Client: How can an antibody grip a surface that mixes oily side chains with charges and histidines, which need polar partners once buried? My target is the PRD domain of GlcT from Staphylococcus epidermidis, and my binder is an Fv, numbered sequentially along each chain.

Target: LGEDHVVQAVIESVNIINESGLITDDKNLVVALTDHIIYAYKRLKQHQMITNPFVIETKHLYSNAYNVARKVIDKLNKTLDVHFPEDEIGFIALHIASNSEKLSIH

Starting design: VH: QVQLQESGPGLVKPSQTLSLTCSFSGFSFSPFLSGDGWIRQPSGKGLEWLAHIVLPRFKNYNPSLKSRLTISKDTSKNQVSLKITSVTAADTAVYFCAHLDFSREFFDYWGQGTLVTVSS VL: DIQMTQSTSSLSASVGDRVTITCRASQSVRNLLNWYQQKPGKAVKLLIYYASNLASGVPSRFSGSGSGTDYTLTISSLQQEDFATYFCQQLVSSDTTFGQGTKLEIK

Here is the predicted structure of the unmutated complex.
């Protein structure tokens, strides 16, 4: 973590996810989400957009996780004063879905 | 410490199906969104990505080979498998599995590789 | 899709030399490019990610640079353990591809 506002954005993102009831509080999620947001912010500032090949599948198979991820991205956009593409909603949704898979949710 | 080990048949006859397994250990230490990929290297040639899998239903294949490839993940065994159908001599290669850091999209840990020869 | 070309297949150098290995993409990869090191009998090792970032545990004599379609890996003072084959990889598309490799040999 290089900046306090990035840390605050992660905290707010974790709160949104916890309030959704999709997963319990998880230290691994905090570490992974913090790391992802830092790299995603760096990518966006440098116009280094990557394609997430699973956006459509994630939206259909994990629609609740996707909807929560959209709320997270909306908050990140506001907090960091940026505009993340939908591929990043997909990445956040995959973080949520991966933690749901640890709880044996298919 | 993440460790990966490939397991394969060594020798496969033409037209048969090649089956490979990658066994993982040490994943309990990784906080990152993870997956597994398969990469091959024919003798004296470069690396060719074949497929990767992040979750059991989230698979991506090399489009030139997609019709012949199946990747699957058994989370209970910490194993990822690759099948290649209708093999020919062109499929003779060293086959590597590698851990995919999907958030950063790089292969940070690789197995040592297993040689598969397709021969009559 | 995106082709990665390493025009030099083999390069000879001596310990202490500055070595540059190049990689060209068929279209812009926007610095979404990695470098890997392969030695016989050893696992492949990630060296550089996103064109210029040093992977964990990689000596500082390694560096990466470039933009658009043209990328380089530089070893500032070649060591005995650096004789290996080096591959670039693009990750702009979900259909990731590797270069053919450049083998670095002892002169």
């Amino acid at each position: 973590l290089g900046e306090d506002h990035v840390v605050q954005a992660v905290i707010e993102s974790v709160n949104i996810i916890n309030e959704s009831g999709l997963i319990t509080d998880d230290k691994n999620l905090v570490v992974a989400l913090t790391d992802h947001i830092i790299y995603a912010y760096k990518r966006l500032k440098q116009h280094q957009m990557i394609t997430n090949p699973f956006v459509i599948e994630t939206k259909h198979l994990y629609s609740n996780a996707y909807n929560v991820a959209r709320k997270v991205i909306d908050k990140l956009n506001k907090t960091l004063d940026v505009h993340f593409p939908e591929d990043e909603i997909g990445f956040i949704a995959l973080h949520i879905a991966s933690n749901s898979e640890k709880l044996s949710i298919h | 410490q993440v460790q990966l080990q490939e397991s394969g048949p060594g020798l496969v006859k033409p037209s048969q199906t090649l089956s490979l397994t990658c066994s993982f250990s040490g994943f309990s230490f990784s906080p990152f969104l993870s997956g597994d990929g398969w990469i091959r290297q024919p003798s004296g040639k470069g690396l060719e990505w074949l497929a990767h899998i992040v979750l059991p239903r989230f698979k991506n294949y090399n489009p030139s080979l997609k019709s012949r490839l199946t990747i699957s993940k058994d989370t209970s065994k910490n194993q990822v498998s690759l099948k290649i159908t209708s093999v020919t001599a062109a499929d003779t290669a060293v086959y590597f599995c590698a851990h995919l850091d999907f958030s950063r999209e790089f292969f940070d840990y690789w197995g040592q590789g297993t040689l598969v020869t397709v021969s009559s | 899709d995106i082709q990665m070309t390493q025009s030099t297949s083999s390069l000879s150098a001596s310990v202490g030399d500055r070595v540059t290995i190049t990689c060209r993409a068929s279209q812009s990869v926007r610095n979404l490019l990695n470098w890997y090191q392969q030695k016989p009998g050893k696992a492949v090792k990630l060296l550089i990610y996103y064109a210029s970032n040093l992977a964990s545990g990689v000596p500082s004599r390694f560096s990466g640079s470039g933009s658009g379609t043209d990328y380089t890996l530089t070893i500032s003072s070649l060591q005995q353990e650096d004789f290996a084959t080096y591959f670039c990889q693009q990750l702009v598309s979900s259909d990731t591809t590797f270069g053919q490799g450049t083998k670095l040999e002892i002169k």

Consultant: It has to match both shape and chemistry. Every structure and outcome here is a computational prediction, and none comes from an assay. Each step is compared with the incumbent, the best design so far.

Client: Heavy-chain Phe102 lies against target Pro53, Phe54, Phe91 and Leu94. Its neighbour Ser103 hydrogen-bonds to target His36, His95 and Arg43, and heavy-chain Arg104 meets target Asp35 and Tyr39. With Phe102→Leu, Ser103→Glu and Arg104→Tyr, would the binder hold more firmly?

Consultant: No, it is predicted to hold far less firmly. No reliable pose emerges, and this step cannot apportion blame among the three substitutions.

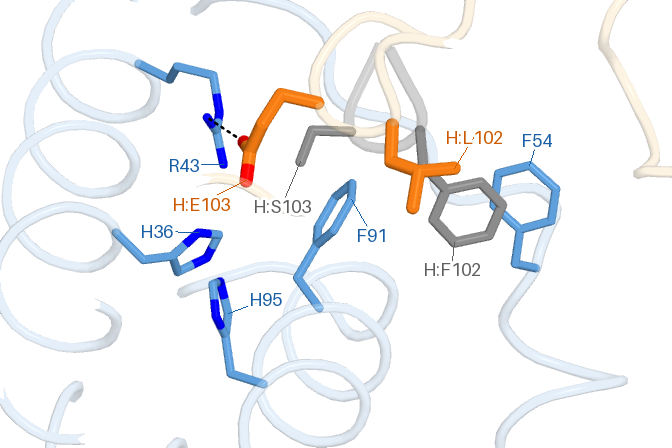
Heavy-chain Ser103→Glu and Phe102→Leu, with the old binder overlaid on the new pose, show old side chains in gray, new in orange, and target His36, Arg43, Phe54, Phe91 and His95 in blue. Here and below, any dashes link polar atoms that lie close in one sampled model; the text counts only contacts that most of the models share.

Client: Heavy-chain Asn60, in CDR-H2, touches target Phe54. Does Asn60→Arg make the binder stick better?

Consultant: No, predicted binding stays roughly where it was, so the incumbent stands. Arginine keeps that contact and reaches target Pro53, which apparently adds little.

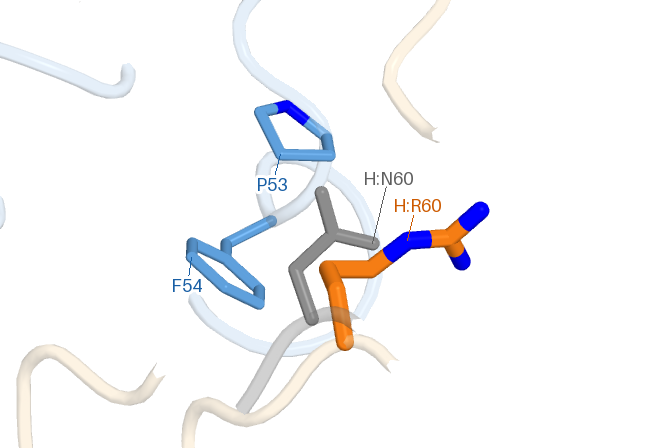
Heavy-chain Asn60→Arg is shown with target Pro53 and Phe54.

Client: Heavy-chain Arg104, in CDR-H3, forms a salt bridge with target Asp35 and rests against Tyr39. Does Arg104→Tyr alone make the binder less effective?

Consultant: Yes, far less effective in the prediction. The new contacts are uncertain, but neutral tyrosine cannot form the salt bridge, which is the likely cost.

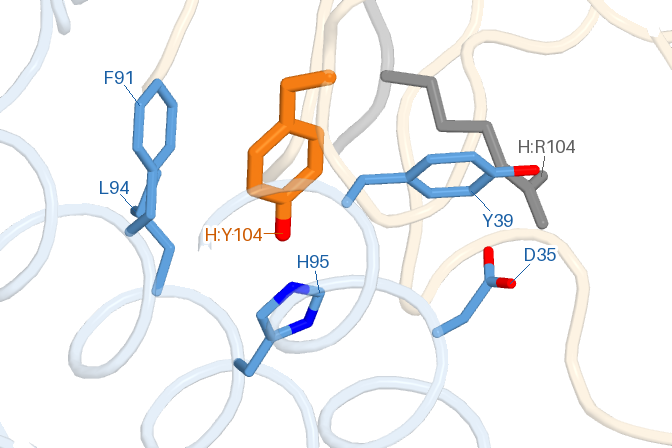
Heavy-chain Arg104→Tyr appears with target Asp35, Tyr39 and His95.

Client: Heavy-chain Phe58, in CDR-H2, contacts target Phe54, Glu57, Thr58, Tyr62 and Leu94. Would Phe58→Ile give a firmer hold?

Consultant: No, the modelled hold is about as firm as before. Isoleucine retains target Phe54, Tyr62 and Leu94, suggesting that this patch can do without an aromatic partner.

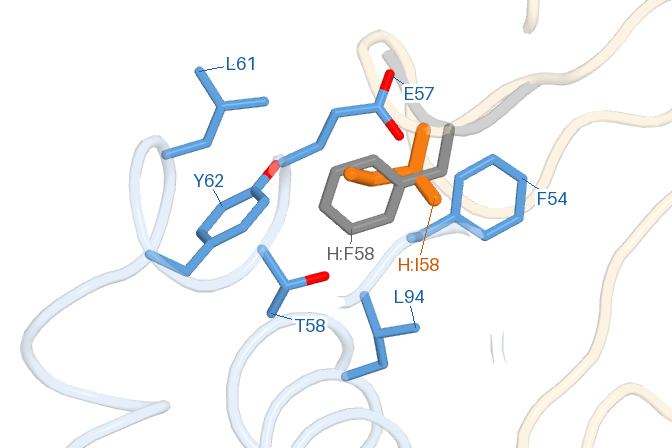
Heavy-chain Phe58→Ile is shown with target Phe54, Tyr62 and Leu94.

Client: Light-chain Leu32, in CDR-L1, touches target Gln48 and Ile50. Does Leu32→Glu improve binding alongside heavy-chain Asn60→Arg, next to target Phe54?

Consultant: No, predicted binding hardly moves. The glutamate touches target Ile50 and hydrogen-bonds to Thr51, while the arginine bonds to the target's Pro53 backbone and pairs with Glu57. The cost of stripping water from these charges may cancel the gain.

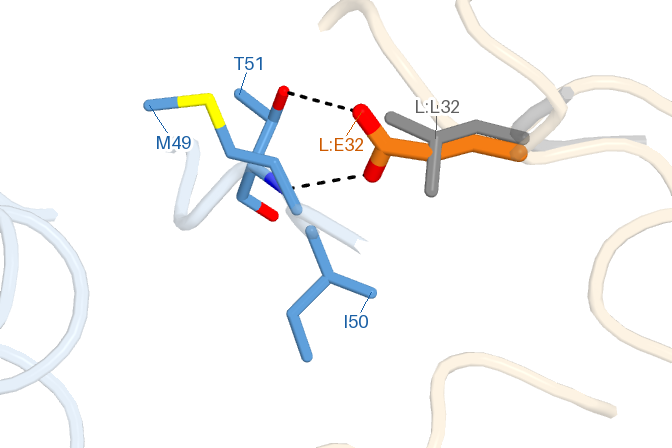
Light-chain Leu32→Glu appears with target Met49, Ile50 and Thr51, the old binder overlaid on the new pose.

Client: Heavy-chain Ser103 bonds to target His36, His95 and Arg43, and heavy-chain Arg104 pairs with target Asp35. Do Ser103→Glu and Arg104→Tyr together make the binder less effective?

Consultant: Yes, it is predicted to be less effective. There is no dependable pose, but the missing positive charge opposite target Asp35 is again a plausible cause.

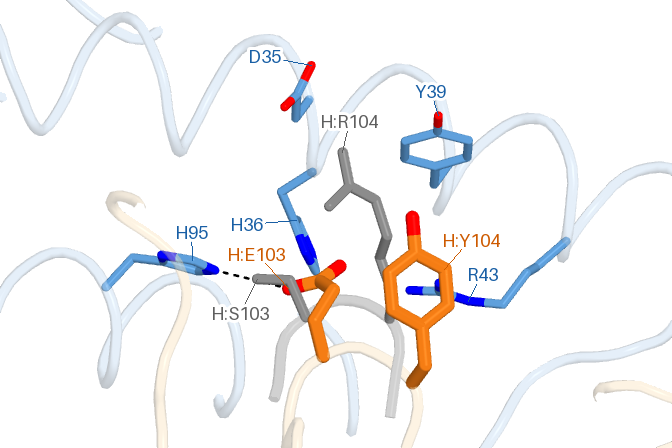
Heavy-chain Ser103→Glu and Arg104→Tyr appear with target Asp35, His36, Tyr39, Arg43 and His95.

Client: Heavy-chain Leu33 touches target Leu94 and His95, light-chain Arg30 bonds to the target's Met49 backbone, and light-chain Leu91 grazes target Ile50. Would Leu33→Met, Arg30→Thr and Leu91→Ile tighten the hold?

Consultant: No, the computed hold is much the same. Methionine moves to target Asn28, Leu29, Ala32 and Ser98, threonine meets target Gln48, and isoleucine still grazes Ile50. The binder seems to trade one set of contacts for another.

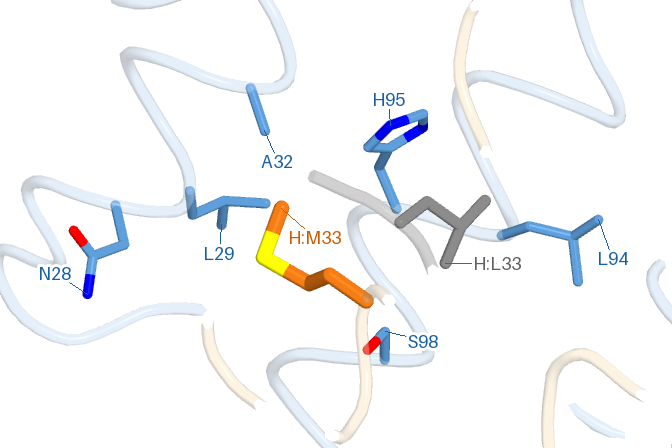
Heavy-chain Leu33→Met is shown with target Asn28, Ala32, Leu94 and His95.

Client: Heavy-chain Phe32, in CDR-H1, lies against target Asp35, while heavy-chain Ser103 bonds to the two target histidines and Arg43. Do Phe32→Leu and Ser103→Glu make the binder stick better?

Consultant: Yes, predicted binding improves slightly, and both enter the incumbent. Leucine only brushes target Ala32 and His95. Glutamate keeps serine's hydrogen-bond partners and adds target Phe91, though the nearby negative charge of Asp35 may limit the benefit. Neither substitution can be credited alone.

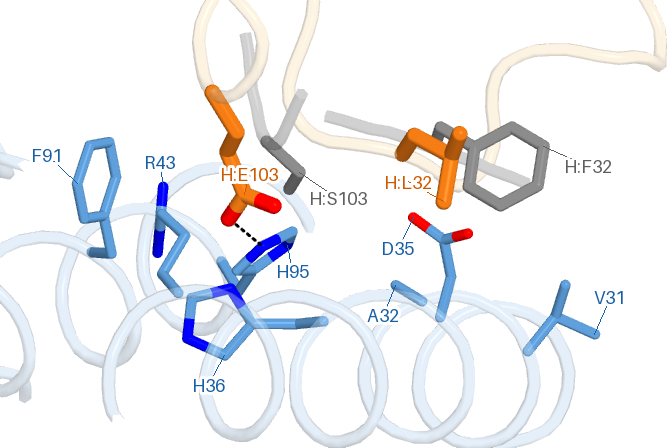
Heavy-chain Ser103→Glu and Phe32→Leu appear with target Asp35, His36, Arg43, Phe91 and His95.

Client: Heavy-chain Pro56 has no lasting target contact, and heavy-chain Asn60 touches target Phe54. Do Pro56→Thr and Asn60→Arg make this incumbent less effective?

Consultant: No, it is predicted to be about equally effective, and neither is kept. Threonine finds no steady partner, and arginine adds only target Pro53, apparently too little to matter.

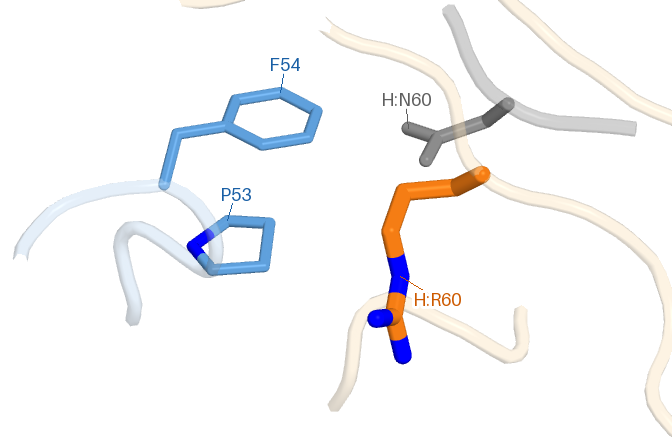
Heavy-chain Asn60→Arg appears beside target Pro53 and Phe54.

Client: Heavy-chain Arg104 still meets target Asp35 and Tyr39. Would Arg104→Tyr give a firmer hold in this background?

Consultant: No, the expected hold is far weaker, with no trustworthy pose. Removing the positive charge probably breaks the salt bridge and may leave heavy-chain Glu103 facing target Asp35 uncompensated.

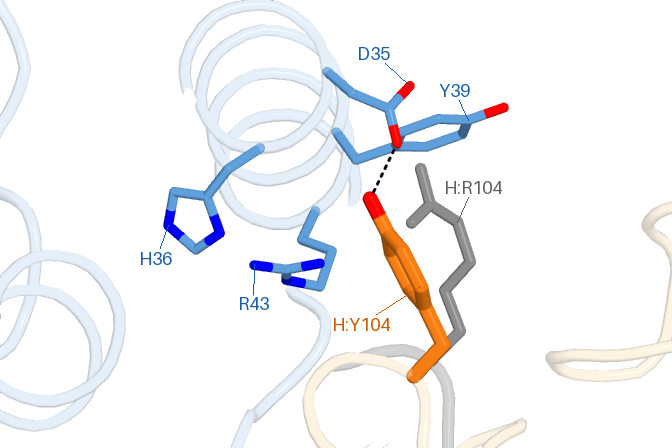
Heavy-chain Arg104→Tyr is shown with target Asp35, His36, Tyr39 and Arg43.

Client: Light-chain Leu32 now just skims target Met49 and Thr51. Does Leu32→Glu alone improve binding?

Consultant: No, it makes predicted binding worse. Glutamate lies against target Ile50 without the Thr51 hydrogen bonds seen earlier, so an unsatisfied charge beside an oily side chain may be responsible.

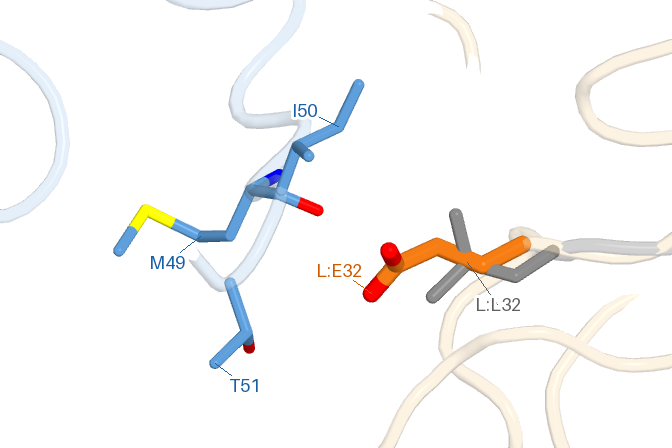
Light-chain Leu32→Glu is shown with target Met49, Ile50 and Thr51.

Client: Heavy-chain Pro31 has no steady partner, while heavy-chain Phe58 contacts target Phe54, Glu57, Leu61, Tyr62 and Leu94. Do Pro31→Met and Phe58→Met make the binder less effective?

Consultant: No, it is modelled as about equally effective. Heavy-chain Met31 scarcely reaches target Lys102, and heavy-chain Met58 covers most of the ring's patch, probably serving as a comparable nonpolar filler.

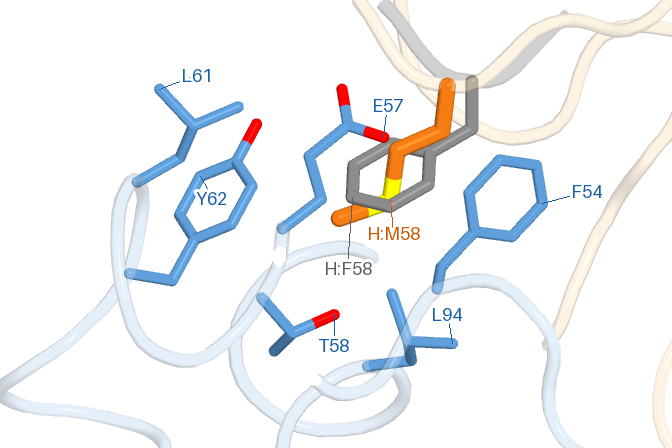
Heavy-chain Phe58→Met appears with target Phe54, Glu57, Tyr62 and Leu94.

Client: Light-chain Asn53 and Ser94 lightly touch target Lys42 and Pro53, respectively. Would Asn53→Gln and Ser94→Ile make the hold firmer?

Consultant: No, it is predicted to be about as firm. Glutamine stays marginal, while isoleucine settles against target Pro53 and Phe54. The pose shifts, however, and heavy-chain Phe102 loses target Pro53, perhaps offsetting the gain.

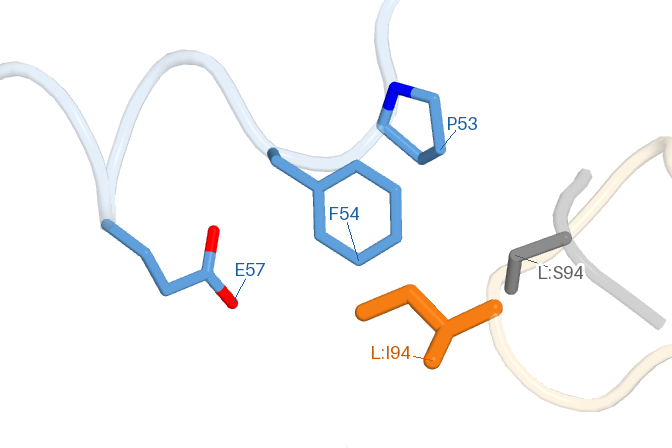
Light-chain Ser94→Ile is shown with target Pro53, Phe54 and Glu57.

Client: Heavy-chain Leu32 brushes target Ala32 and His95, heavy-chain Arg104 pairs with target Asp35, and light-chain Asn53 grazes target Lys42. Do Leu32→Asn, Arg104→Tyr and Asn53→Ser help the binder stick?

Consultant: No, predicted binding is far worse, and the pose is unresolved. Losing the arginine is probably explanation enough, and it obscures any effect of the other two.

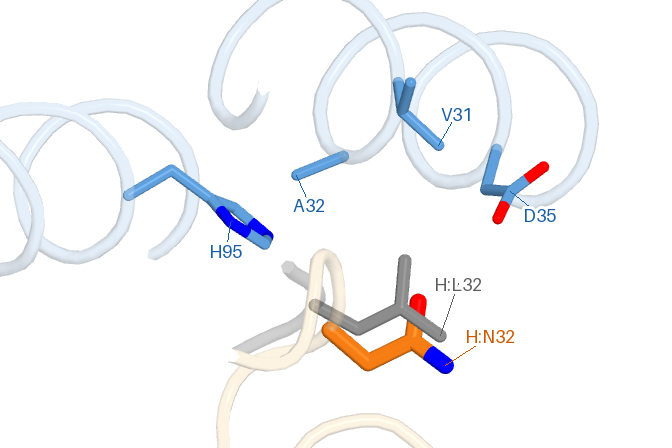
Heavy-chain Leu32→Asn appears with target Val31, Ala32, Asp35 and His95.

Client: Heavy-chain Phe58 covers the patch around target Phe54, heavy-chain Glu103 bonds to target His36, His95 and Arg43, and light-chain Tyr50 touches target Gln48. Do Phe58→His, Glu103→Trp and Tyr50→Gln make the binder less effective?

Consultant: Yes, less effective by prediction, with no pose reliable enough to read. Tryptophan may crowd the target histidines, and the new histidine may be too polar for its patch, but the effects cannot be separated.

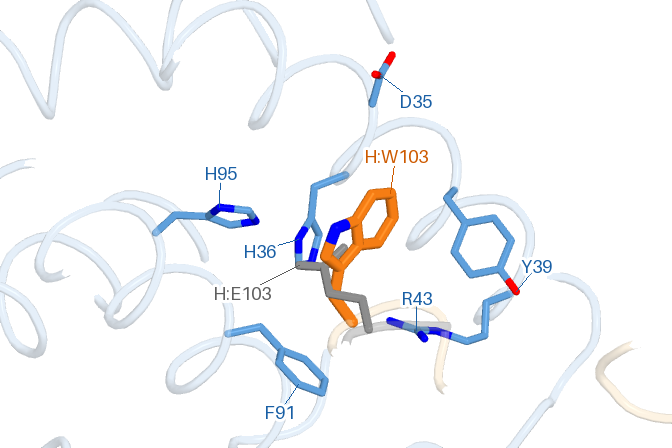
Heavy-chain Glu103→Trp is shown with target His36, Arg43, Phe91 and His95.

Client: Heavy-chain Leu33 rests on target Phe91, Leu94 and His95, and heavy-chain Lys59 skims target Phe54. Would Leu33→Thr and Lys59→Val strengthen the hold?

Consultant: No, the computed hold is about the same. Threonine keeps target Leu94 and His95, and valine remains peripheral, suggesting that leucine's extra reach is dispensable.

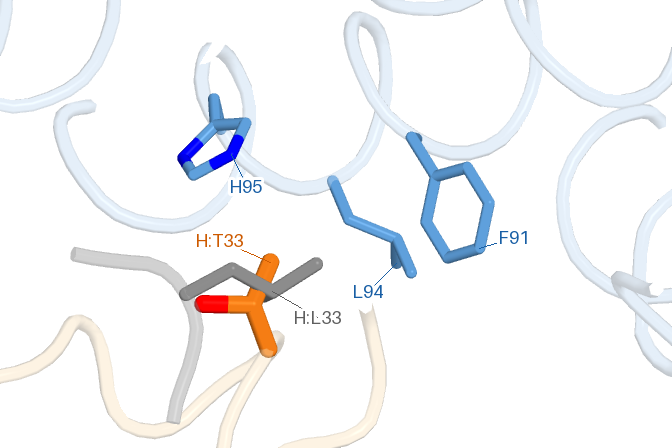
Heavy-chain Leu33→Thr appears with target Phe91, Leu94 and His95.

Client: Heavy-chain Val54 and Asn60 both touch target Phe54, and heavy-chain Glu105 hydrogen-bonds to target Thr51. Do Val54→Leu, Asn60→Arg and Glu105→Asn make the binder stick better?

Consultant: Yes, predicted binding improves, and all three join the incumbent. Leucine spans target Phe54 and Leu94, arginine bonds to the target's Pro53 backbone and pairs with Glu57, and asparagine only grazes Thr51. Those same arginine contacts bring no gain in an earlier step, so the added packing, the removed negative charge or the combination may matter.

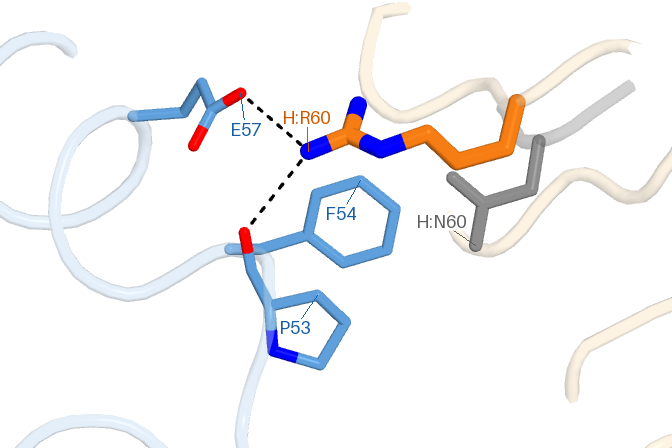
Heavy-chain Asn60→Arg is shown with target Pro53, Phe54 and Glu57.

Client: Heavy-chain Phe58 now contacts target Phe54, Glu57, Thr58, Leu61, Tyr62 and Leu94. Does Phe58→Leu make the binder less effective?

Consultant: No, it is predicted to be more effective, and it becomes the incumbent. Leucine keeps only target Phe54, Glu57 and Tyr62, so its own contacts do not explain the gain. Elsewhere, heavy-chain Leu55 reaches target Ser98, and heavy-chain Glu103 forms a salt bridge with target Arg43. Leucine's shape may let the loops settle in this background, although isoleucine and methionine show no such benefit in earlier ones.

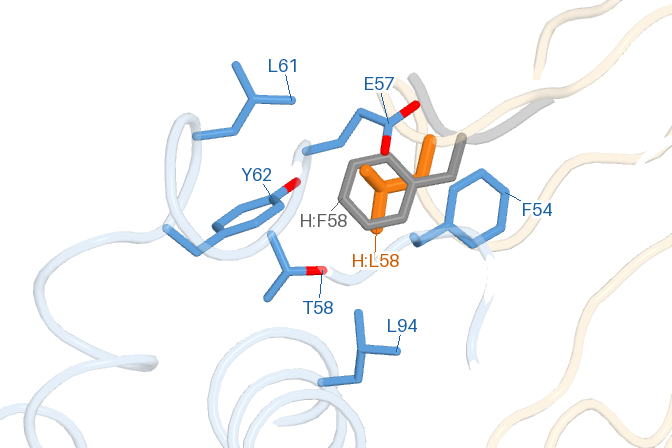
Heavy-chain Phe58→Leu appears with target Phe54, Glu57, Tyr62 and Leu94.

Client: Light-chain Leu32 still skims target Met49 and Thr51. Would Leu32→Glu give this incumbent a firmer hold?

Consultant: No, the predicted hold is about as firm, so leucine stays. Glutamate touches target Ile50 and hydrogen-bonds to the side chain and backbone of Thr51, perhaps just repaying the cost of placing a charge there.

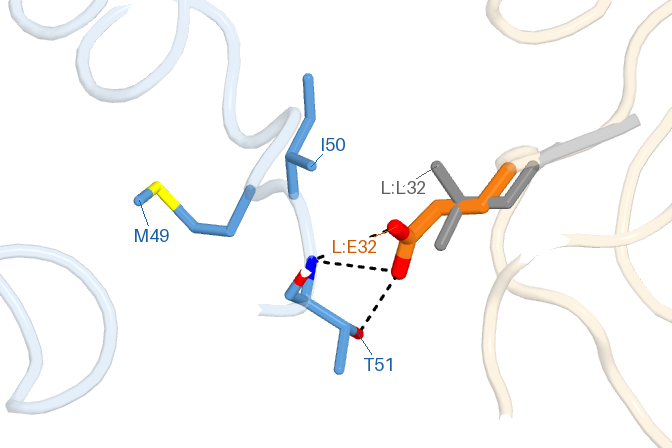
Light-chain Leu32→Glu appears beside target Met49, Ile50 and Thr51.

Client: Which design is best overall?

Consultant: The predictions favor this one: VH: QVQLQESGPGLVKPSQTLSLTCSFSGFSFSPLLSGDGWIRQPSGKGLEWLAHILLPRLKRYNPSLKSRLTISKDTSKNQVSLKITSVTAADTAVYFCAHLDFERNFFDYWGQGTLVTVSS VL: DIQMTQSTSSLSASVGDRVTITCRASQSVRNLLNWYQQKPGKAVKLLIYYASNLASGVPSRFSGSGSGTDYTLTISSLQQEDFATYFCQQLVSSDTTFGQGTKLEIK

It carries heavy-chain Phe32→Leu, Val54→Leu, Phe58→Leu, Asn60→Arg, Ser103→Glu and Glu105→Asn. Its predicted binding is far better than the starting design's, with moderate confidence in the modelled interface.

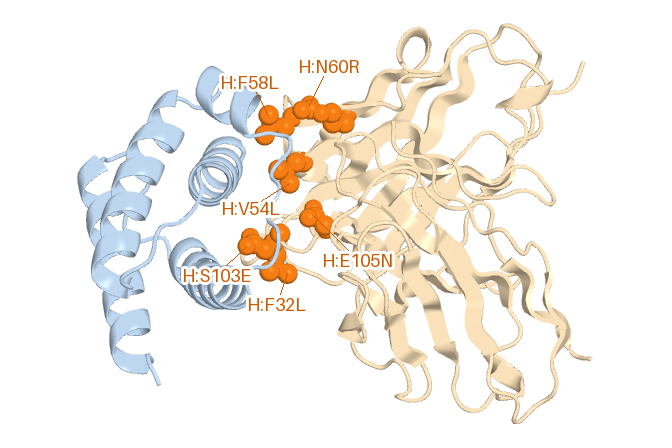
The whole final complex shows the target in pale blue, the binder in pale orange and the changed side chains as orange spheres.

Client: What does this target want from a binder?

Consultant: The predictions favor heavy-chain Arg104 against target Asp35 and Tyr39, and a hydrogen-bonding side chain at heavy-chain 103 for target His36 and His95, where glutamate can also pair with Arg43. They favor nonpolar cover over target Phe54, Tyr62, Phe91 and Leu94, supplied here by heavy-chain Phe102 and the leucines at 33, 54, 55 and 58. Heavy-chain Arg60 suits target Glu57, though it accompanies a gain only in combination.

They disfavor tyrosine at heavy-chain 104 in every setting tried and, less certainly, tryptophan at heavy-chain 103 or histidine at heavy-chain 58. Glutamate at light-chain 32, beside target Ile50, is neutral at best, and appears costly when it lacks a hydrogen-bond partner.